A tryptophan on a strand of a DUF306 domain-containing protein from Paracoccaceae is the landmark of this target site, which mixes nonpolar side chains with many acidic ones. The binder is a nanobody. All structures and binding outcomes here are computed predictions, with no laboratory measurement behind them.

Target sequence: MRPVFYAGIALGLAGNAWADASRFDGTYRINPDHQGCIVGEGDVVGAAFRIADGQLTSIESTCTLANPTNIRDMDAMLFDLECSGEGMEWSDRVFMMKKDDGSLLQVVDGMDFTYPPCTE

Starting nanobody: QVQLQESGGGLVQAGGSLRLSCAASGNVPFLYPMGWYRQAPGKEREFVAAIPMSKTTKYADSVKGRFTISRDNAKNTVYLQMNSLKPEDTAVYYCASIFFGYWGQGTQVTVSS

Here is the predicted structure of the unmutated complex.
Amino acid sequence: MRPVFYAGIALGLAGNAWADASRFDGTYRINPDHQGCIVGEGDVVGAAFRIADGQLTSIESTCTLANPTNIRDMDAMLFDLECSGEGMEWSDRVFMMKKDDGSLLQVVDGMDFTYPPCTE
Amino acid sequence: QVQLQESGGGLVQAGGSLRLSCAASGNVPFLYPMGWYRQAPGKEREFVAAIPMSKTTKYADSVKGRFTISRDNAKNTVYLQMNSLKPEDTAVYYCASIFFGYWGQGTQVTVSS
């Protein structure tokens, strides 16, 4: 068995923006002041949202993390959040960064939000 | 706990104006994105207007040109300016944080002919 060149092994490393987006995968608390990680149930104290498979899923909305731009050396990316829910569609350009403690920093339209990770 | 509180509803004659406000309580980022929905008696809730964080506003065809949605991020408040009101605008108007699924209790708007 051989060697092979395993060049195929390295391809995911060629700056594939989709692979970089998976760095934000996780479940995050919507309200940083309240414990709990309840996904899929609205208007609750411990509500959370999930990022997986290039999608952000919240209580009544689903968004695709589209049109990524990697921000080198900062563990951060820009995305178009292409969302739908409750009979409408919308899109916003957002900055996302994974902080050292696992929290997700999101910046949009002059506002910043930090979502603590759900602990397992 | 997160709460959205609407205000500014009331009775107005056709052709008049009202300004609805939606104030958010709590220390959470639920103003993104924000929208207004309405429900008339015997009808399904319908979309009225939305203001995403990029401020590219969206309106239902029935209110376009008459209603304006805006936000003041420093006050955690979203507004709906309603001009040239018609009797068919009569409904309970709900503020919503669409992305996070939070809804207000609603404010009644009644437009008399």

Numbering is sequential along each chain, with no antibody scheme, making that tryptophan target W90. Each step makes substitutions in the reference, the best binder so far, within its binding loops CDR1, CDR2 and CDR3.

Problem 1. Binder P29 rests on target F113 and Y115, while binder Y32 has no steady partner and K55 grazes target D109. What does P29V/Y32D/K55I do?

Solution. It comes out behind in the prediction. The binder cannot be placed reliably, so contacts cannot show which substitution is responsible.

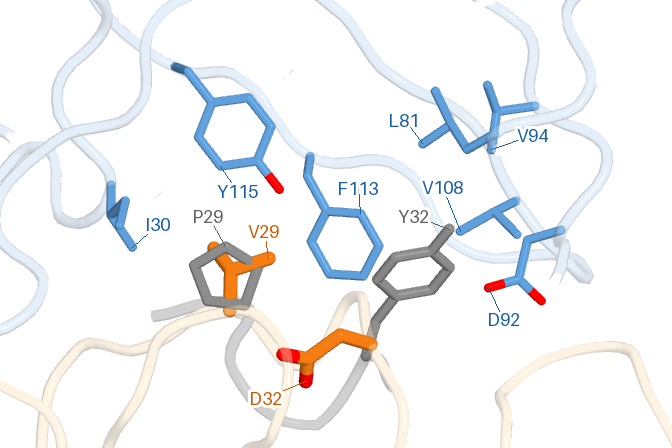
P29V/Y32D near target D92, F113 and Y115, with old side chains gray, new ones orange and target residues blue. These views use one predicted model apiece and draw its polar contacts as dashes; the text goes by what most predictions agree on, which may be fewer bonds.

Problem 2. In CDR1, P33 lies against target W90. How does P33D fare?

Solution. The prediction is about level, and the reference stays. The aspartate touches target M88 and W90, and binder I98 reaches target G85. Contacts lost elsewhere with target M111 and F113 may offset these gains.

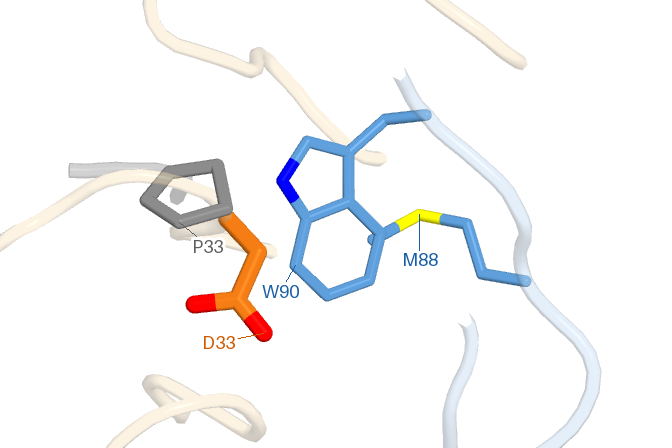
P33D beside target M88 and W90.

Problem 3. Binder Y32 lacks a steady contact, and K55 and G101 only brush target D109 and D43, respectively. What follows from Y32T/K55Y/G101F?

Solution. This variant comes out behind in the prediction, with no dependable pose. Positions with little contact are evidently not all free to change.

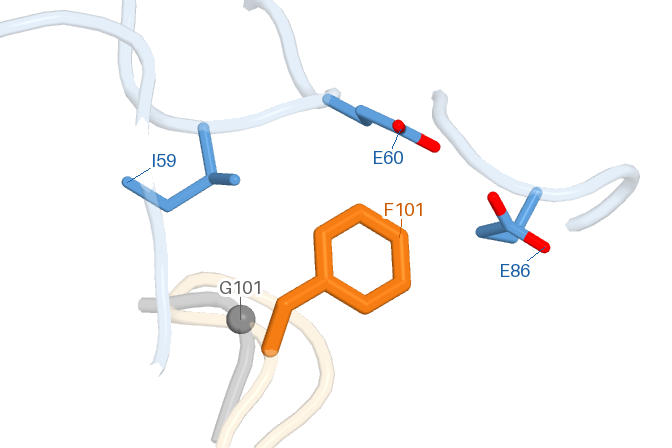
G101F with target I59, E60 and E86.

Problem 4. In CDR2, S54 hydrogen-bonds to target D92 through both backbone and side chain, while CDR3's G101 skims target D43. What about S54V/G101H?

Solution. The prediction puts it behind and leaves its placement uncertain. Valine lacks serine's bonding hydroxyl, a plausible cost, though the histidine may also matter.

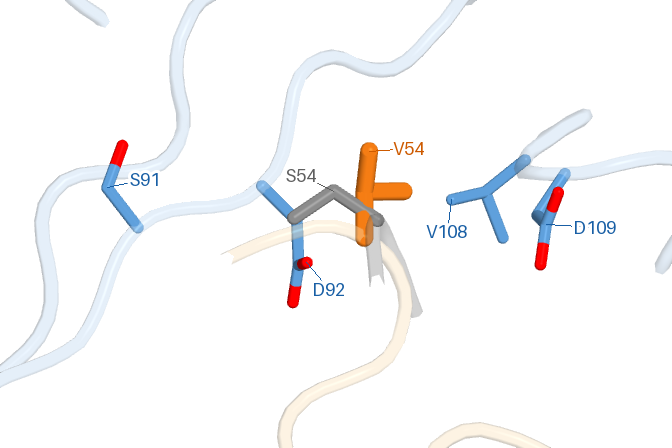
S54V near target S91 and D92.

Problem 5. Binder K55 hardly reaches target D109. Does K55R change anything?

Solution. It comes out about even in the prediction and is not kept. Arginine forms a salt bridge with target D109, but binder M53 loses target M111 and F113, perhaps cancelling the benefit.

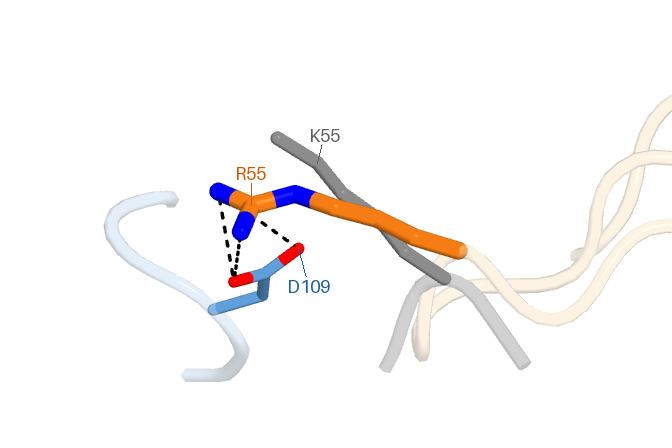
K55R beside target D109.

Problem 6. In CDR3, F99 touches target S61, C63 and W90, and its backbone bonds to target S58. Binder S54 bonds to target D92, and binder Y32 has no regular partner. Where does Y32R/S54I/F99H land?

Solution. It lands behind in the prediction, without a trustworthy pose. A more polar ring at 99 or the missing hydroxyl at 54 could contribute, but neither is isolated.

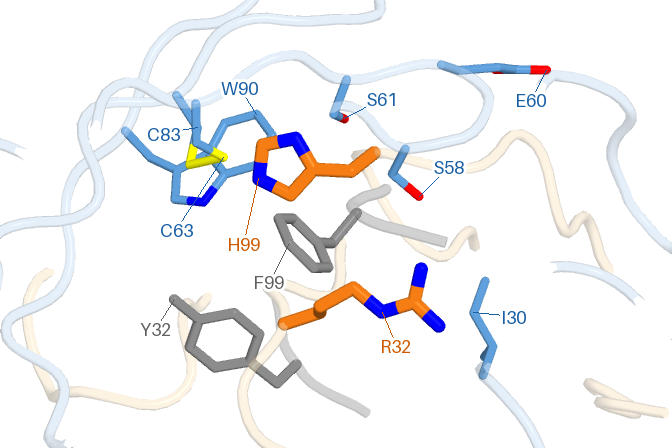
Y32R/F99H overlaid on the earlier design's pose, with target S58, C63 and W90.

Problem 7. Binder N27 and S54 hydrogen-bond to target D33 and D92, respectively, while binder Y32 holds nothing steadily. How does N27S/Y32I/S54E compare?

Solution. It comes out behind, and the prediction settles on no clear arrangement. Glutamate at 54 might be repelled by target D92, although the other substitutions cloud that inference.

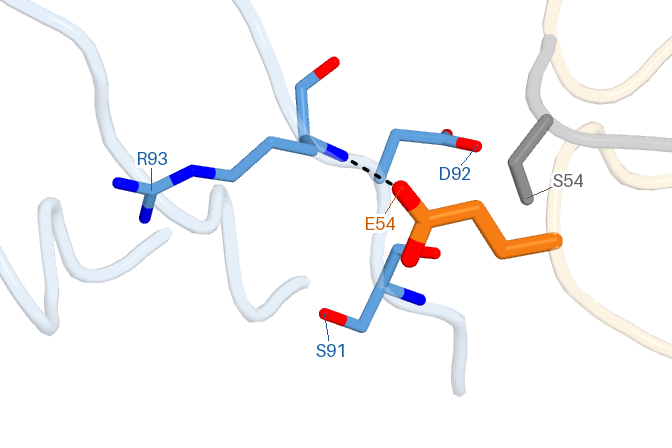
S54E with target S91, D92 and R93.

Problem 8. In CDR2, M53 nestles against target V108, M111 and F113, and K55 grazes target D109. What does M53E/K55N bring?

Solution. The pair falls behind in the prediction, with no reliable placement. Putting a charge against that nonpolar patch is a likely penalty, and removing lysine near an acid may add to it.

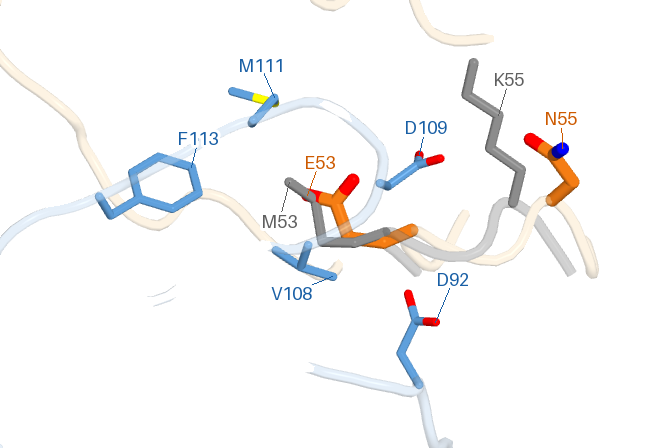
M53E/K55N near target V108, D109, M111 and F113.

Problem 9. Binder F100 leans on target I30, while binder Y32 has no lasting contact. What happens with Y32Q/F100W?

Solution. The prediction is essentially unchanged, so the reference stands. Tryptophan keeps the contact with target I30 and glutamine finds no steady partner, suggesting a similar interface.

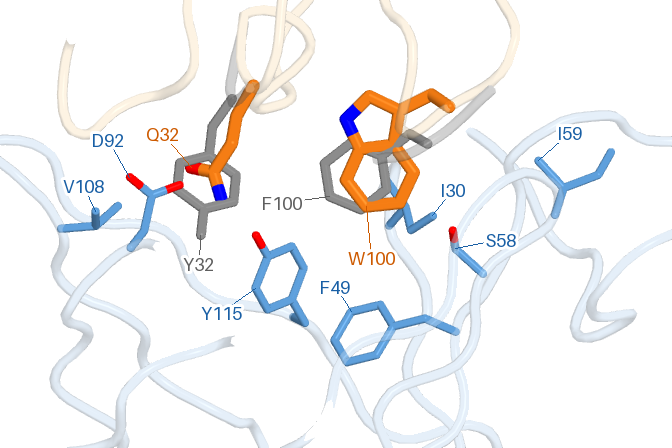
Y32Q/F100W with target I30, F49 and D92.

Problem 10. Binder P33 meets target W90, and binder F100 meets target I30. How does P33Y/F100W do?

Solution. It comes out roughly level in the prediction and is set aside. Tyrosine touches and hydrogen-bonds to target W90 and D92, while tryptophan spreads over target I30, F49, S58 and Y115. Binder M53 loses target F113. Added contacts need not improve a design.

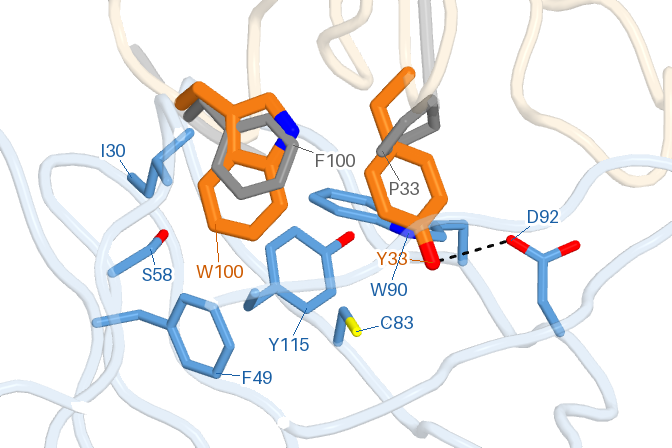
P33Y/F100W among target I30, F49, W90 and D92.

Problem 11. The ring of binder F99 sits against target S61, C63 and W90. What is the effect of F99L?

Solution. It comes out ahead in the prediction and becomes the reference. Leucine keeps target W90 and the backbone bond to target S58 but gives up the other packing, while binder N27 settles against target D33. A nonaromatic hydrophobic side chain may fit this spot more comfortably than a ring.

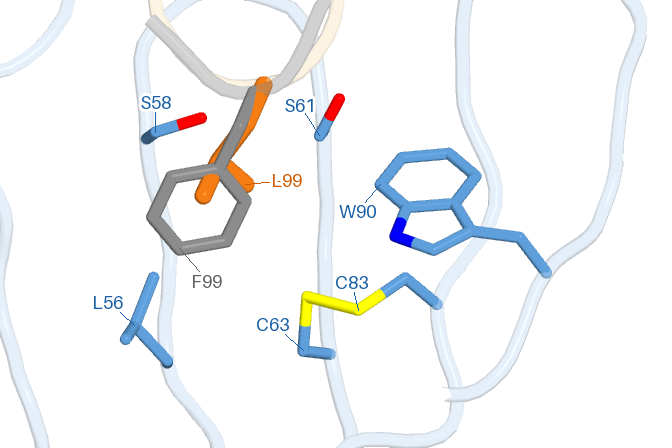
F99L with target S58, S61, C63 and W90.

Problem 12. Binder P33 touches target W90, and Y102 in CDR3 touches target I30. Where does P33L/Y102F stand?

Solution. The prediction places it ahead, and both substitutions carry forward. Leucine covers target M88 and W90, and phenylalanine retains target I30. Binder L31 gains target V108 and binder Y32 gains target L81 and D92, while binder N27 releases target D33. Replacing proline with leucine may let CDR1 reseat, but the credit cannot be divided.

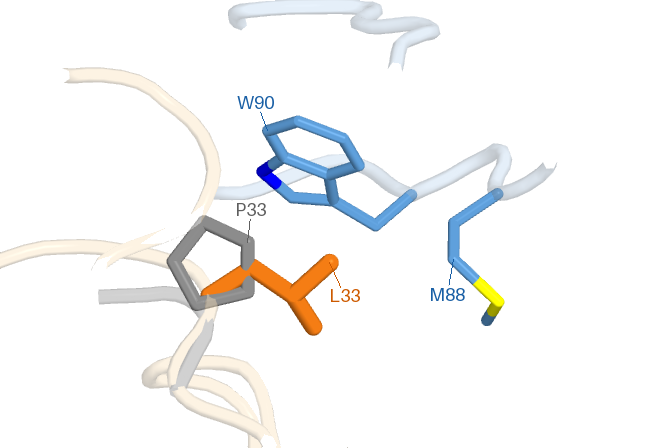
P33L beside target M88 and W90.

Problem 13. Binder S54 now bonds to target D92 through its backbone alone. What does S54N do?

Solution. This step comes out ahead in the prediction and is kept. Asparagine preserves that bond and adds one to the backbone of target S91. Its neutral amide probably suits the strand better than the valine, isoleucine or glutamate tried earlier in combinations.

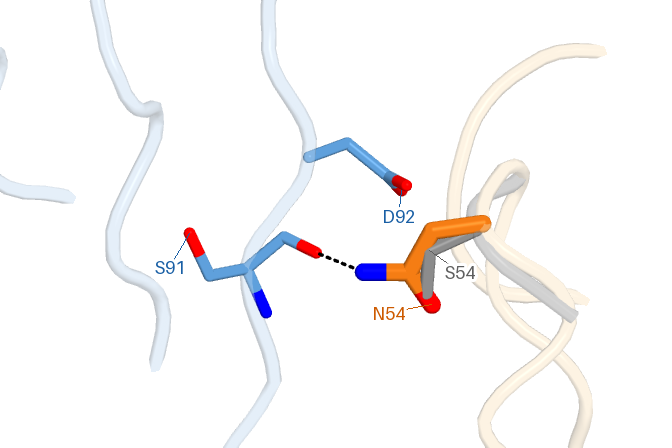
S54N beside target S91 and D92.

Problem 14. Binder Y32 now lies against target L81, D92, Q106 and V108, hydrogen-bonding to that glutamine, and binder L33 covers target M88 and W90. How does Y32H/L33N fare?

Solution. It comes out behind in the prediction. Histidine bonds to target Y115 instead, and asparagine keeps only target W90. Reduced nonpolar packing by CDR1 is the likely cost.

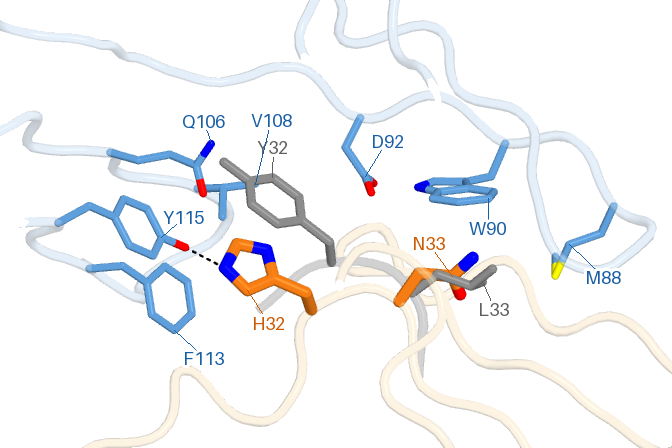
Y32H/L33N with target M88, W90, Q106 and Y115.

Problem 15. Binder F30 contacts target M111, while binder I98 and L99 both rest on target W90. What comes of F30P/I98V/L99M?

Solution. The trio moves ahead in the prediction and becomes the reference. Proline lies on target V108 and F113, and valine on target E86 and W90. Methionine packs against target S58 and C63, with backbone bonds to target S58, E60 and S61. Closer backbone pairing may help, though no substitution is tested alone.

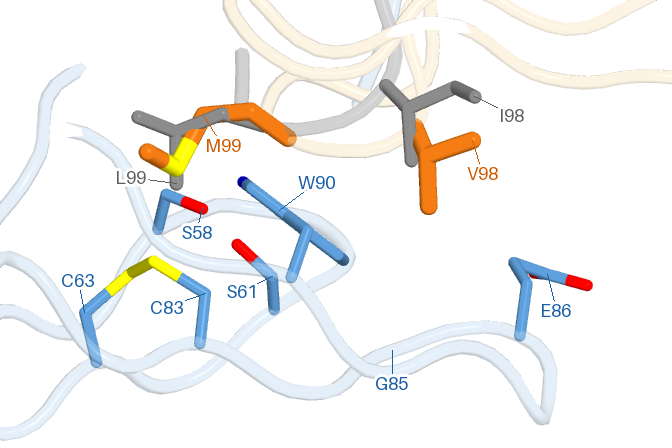
I98V/L99M among target S58, S61, C63, E86 and W90.

Problem 16. In CDR2, P52 presses on target W90. What does P52R yield?

Solution. It comes out far behind in the prediction. Arginine only skims target W90, S91 and D92, and binder P29 slips off target F113 and Y115. A compact, rigid proline probably fits the tryptophan and shapes the loop as a long, charged residue cannot.

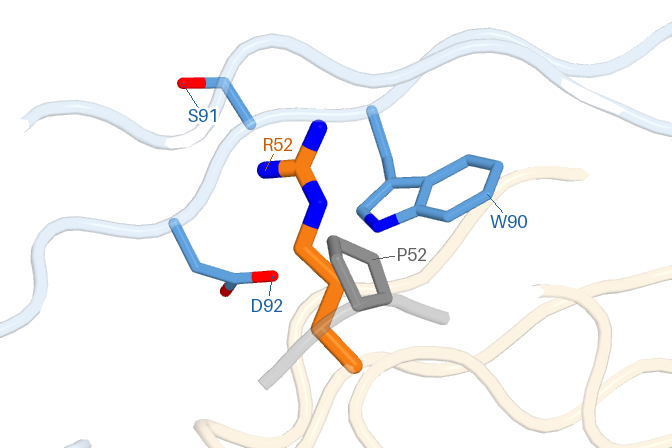
P52R near target W90, S91 and D92.

Problem 17. Binder N27 and P30 share target F113, and the proline also touches target V108. How does N27Y/P30E compare?

Solution. The prediction leaves it far behind. Tyrosine moves to target N31 and P32, glutamate makes only glancing contact, and binder Y32 loses target L81, D92 and its bond to Q106. Charge or bulk may push CDR1 off the nonpolar patch.

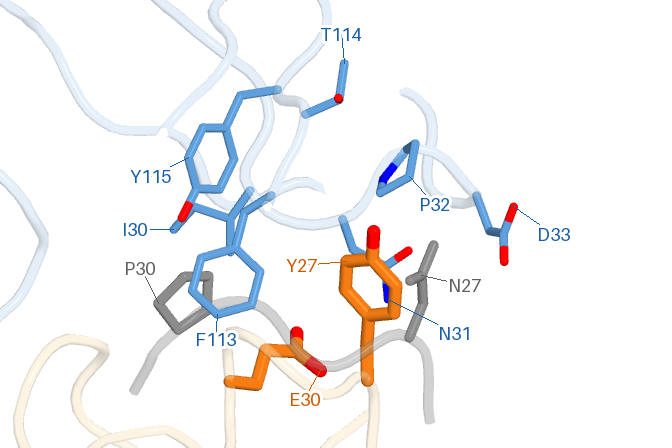
N27Y/P30E with target I30, N31, P32 and F113.

Problem 18. Binder P30 sits on target V108 and F113, and binder V98 on target E86 and W90. What results from P30L/V98P?

Solution. This variant comes out far behind in the prediction. The new proline keeps valine's partners, but leucine merely brushes target M111, and binder P29 loses target Y115. That suggests a displaced CDR1, though proline could also strain CDR3.

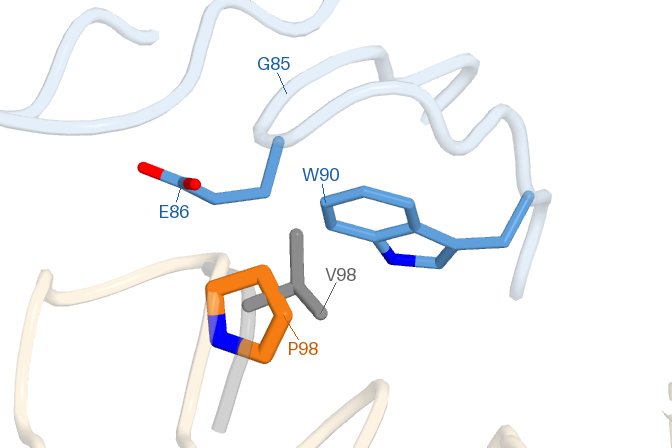
V98P beside target G85, E86 and W90.

The best design overall is the reference from step 15, carrying F30P/P33L/S54N/I98V/F99M/Y102F. It comes out far ahead of the start in the prediction, with a confidently modelled interface.

Final nanobody: QVQLQESGGGLVQAGGSLRLSCAASGNVPPLYLMGWYRQAPGKEREFVAAIPMNKTTKYADSVKGRFTISRDNAKNTVYLQMNSLKPEDTAVYYCASVMFGFWGQGTQVTVSS

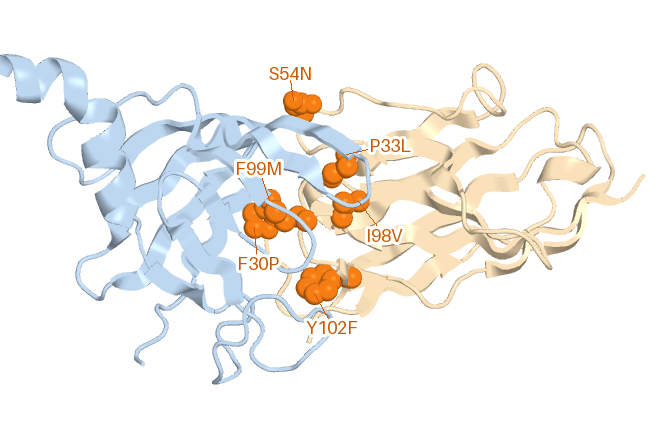
The whole final complex, with the target pale blue, the binder pale orange and side chains that differ from the start as orange spheres.

The predictions favor nonpolar cover for two target patches. Around target M88 and W90, that means binder L33, P52 and V98, with framework F47. Across target V108, M111, F113 and Y115, it means binder prolines at 29 and 30 and methionine at 53, with binder Y32 packing nearby and bonding to target Q106.

They also favor hydrogen bonds involving the backbone: a neutral amide at binder 54 reaches target S91, and a flexible, nonaromatic hydrophobic residue at binder 99 accompanies pairing with target S58, E60 and S61. Tryptophan at binder 100 and a salt bridge from binder 55 bring no predicted gain. The clearest thing to avoid is arginine at binder 52. Combined substitutions also argue against acids at binder 30, 53 or 54, nonpolar side chains at 54, and exchanging Y32 and L33 together for more polar residues.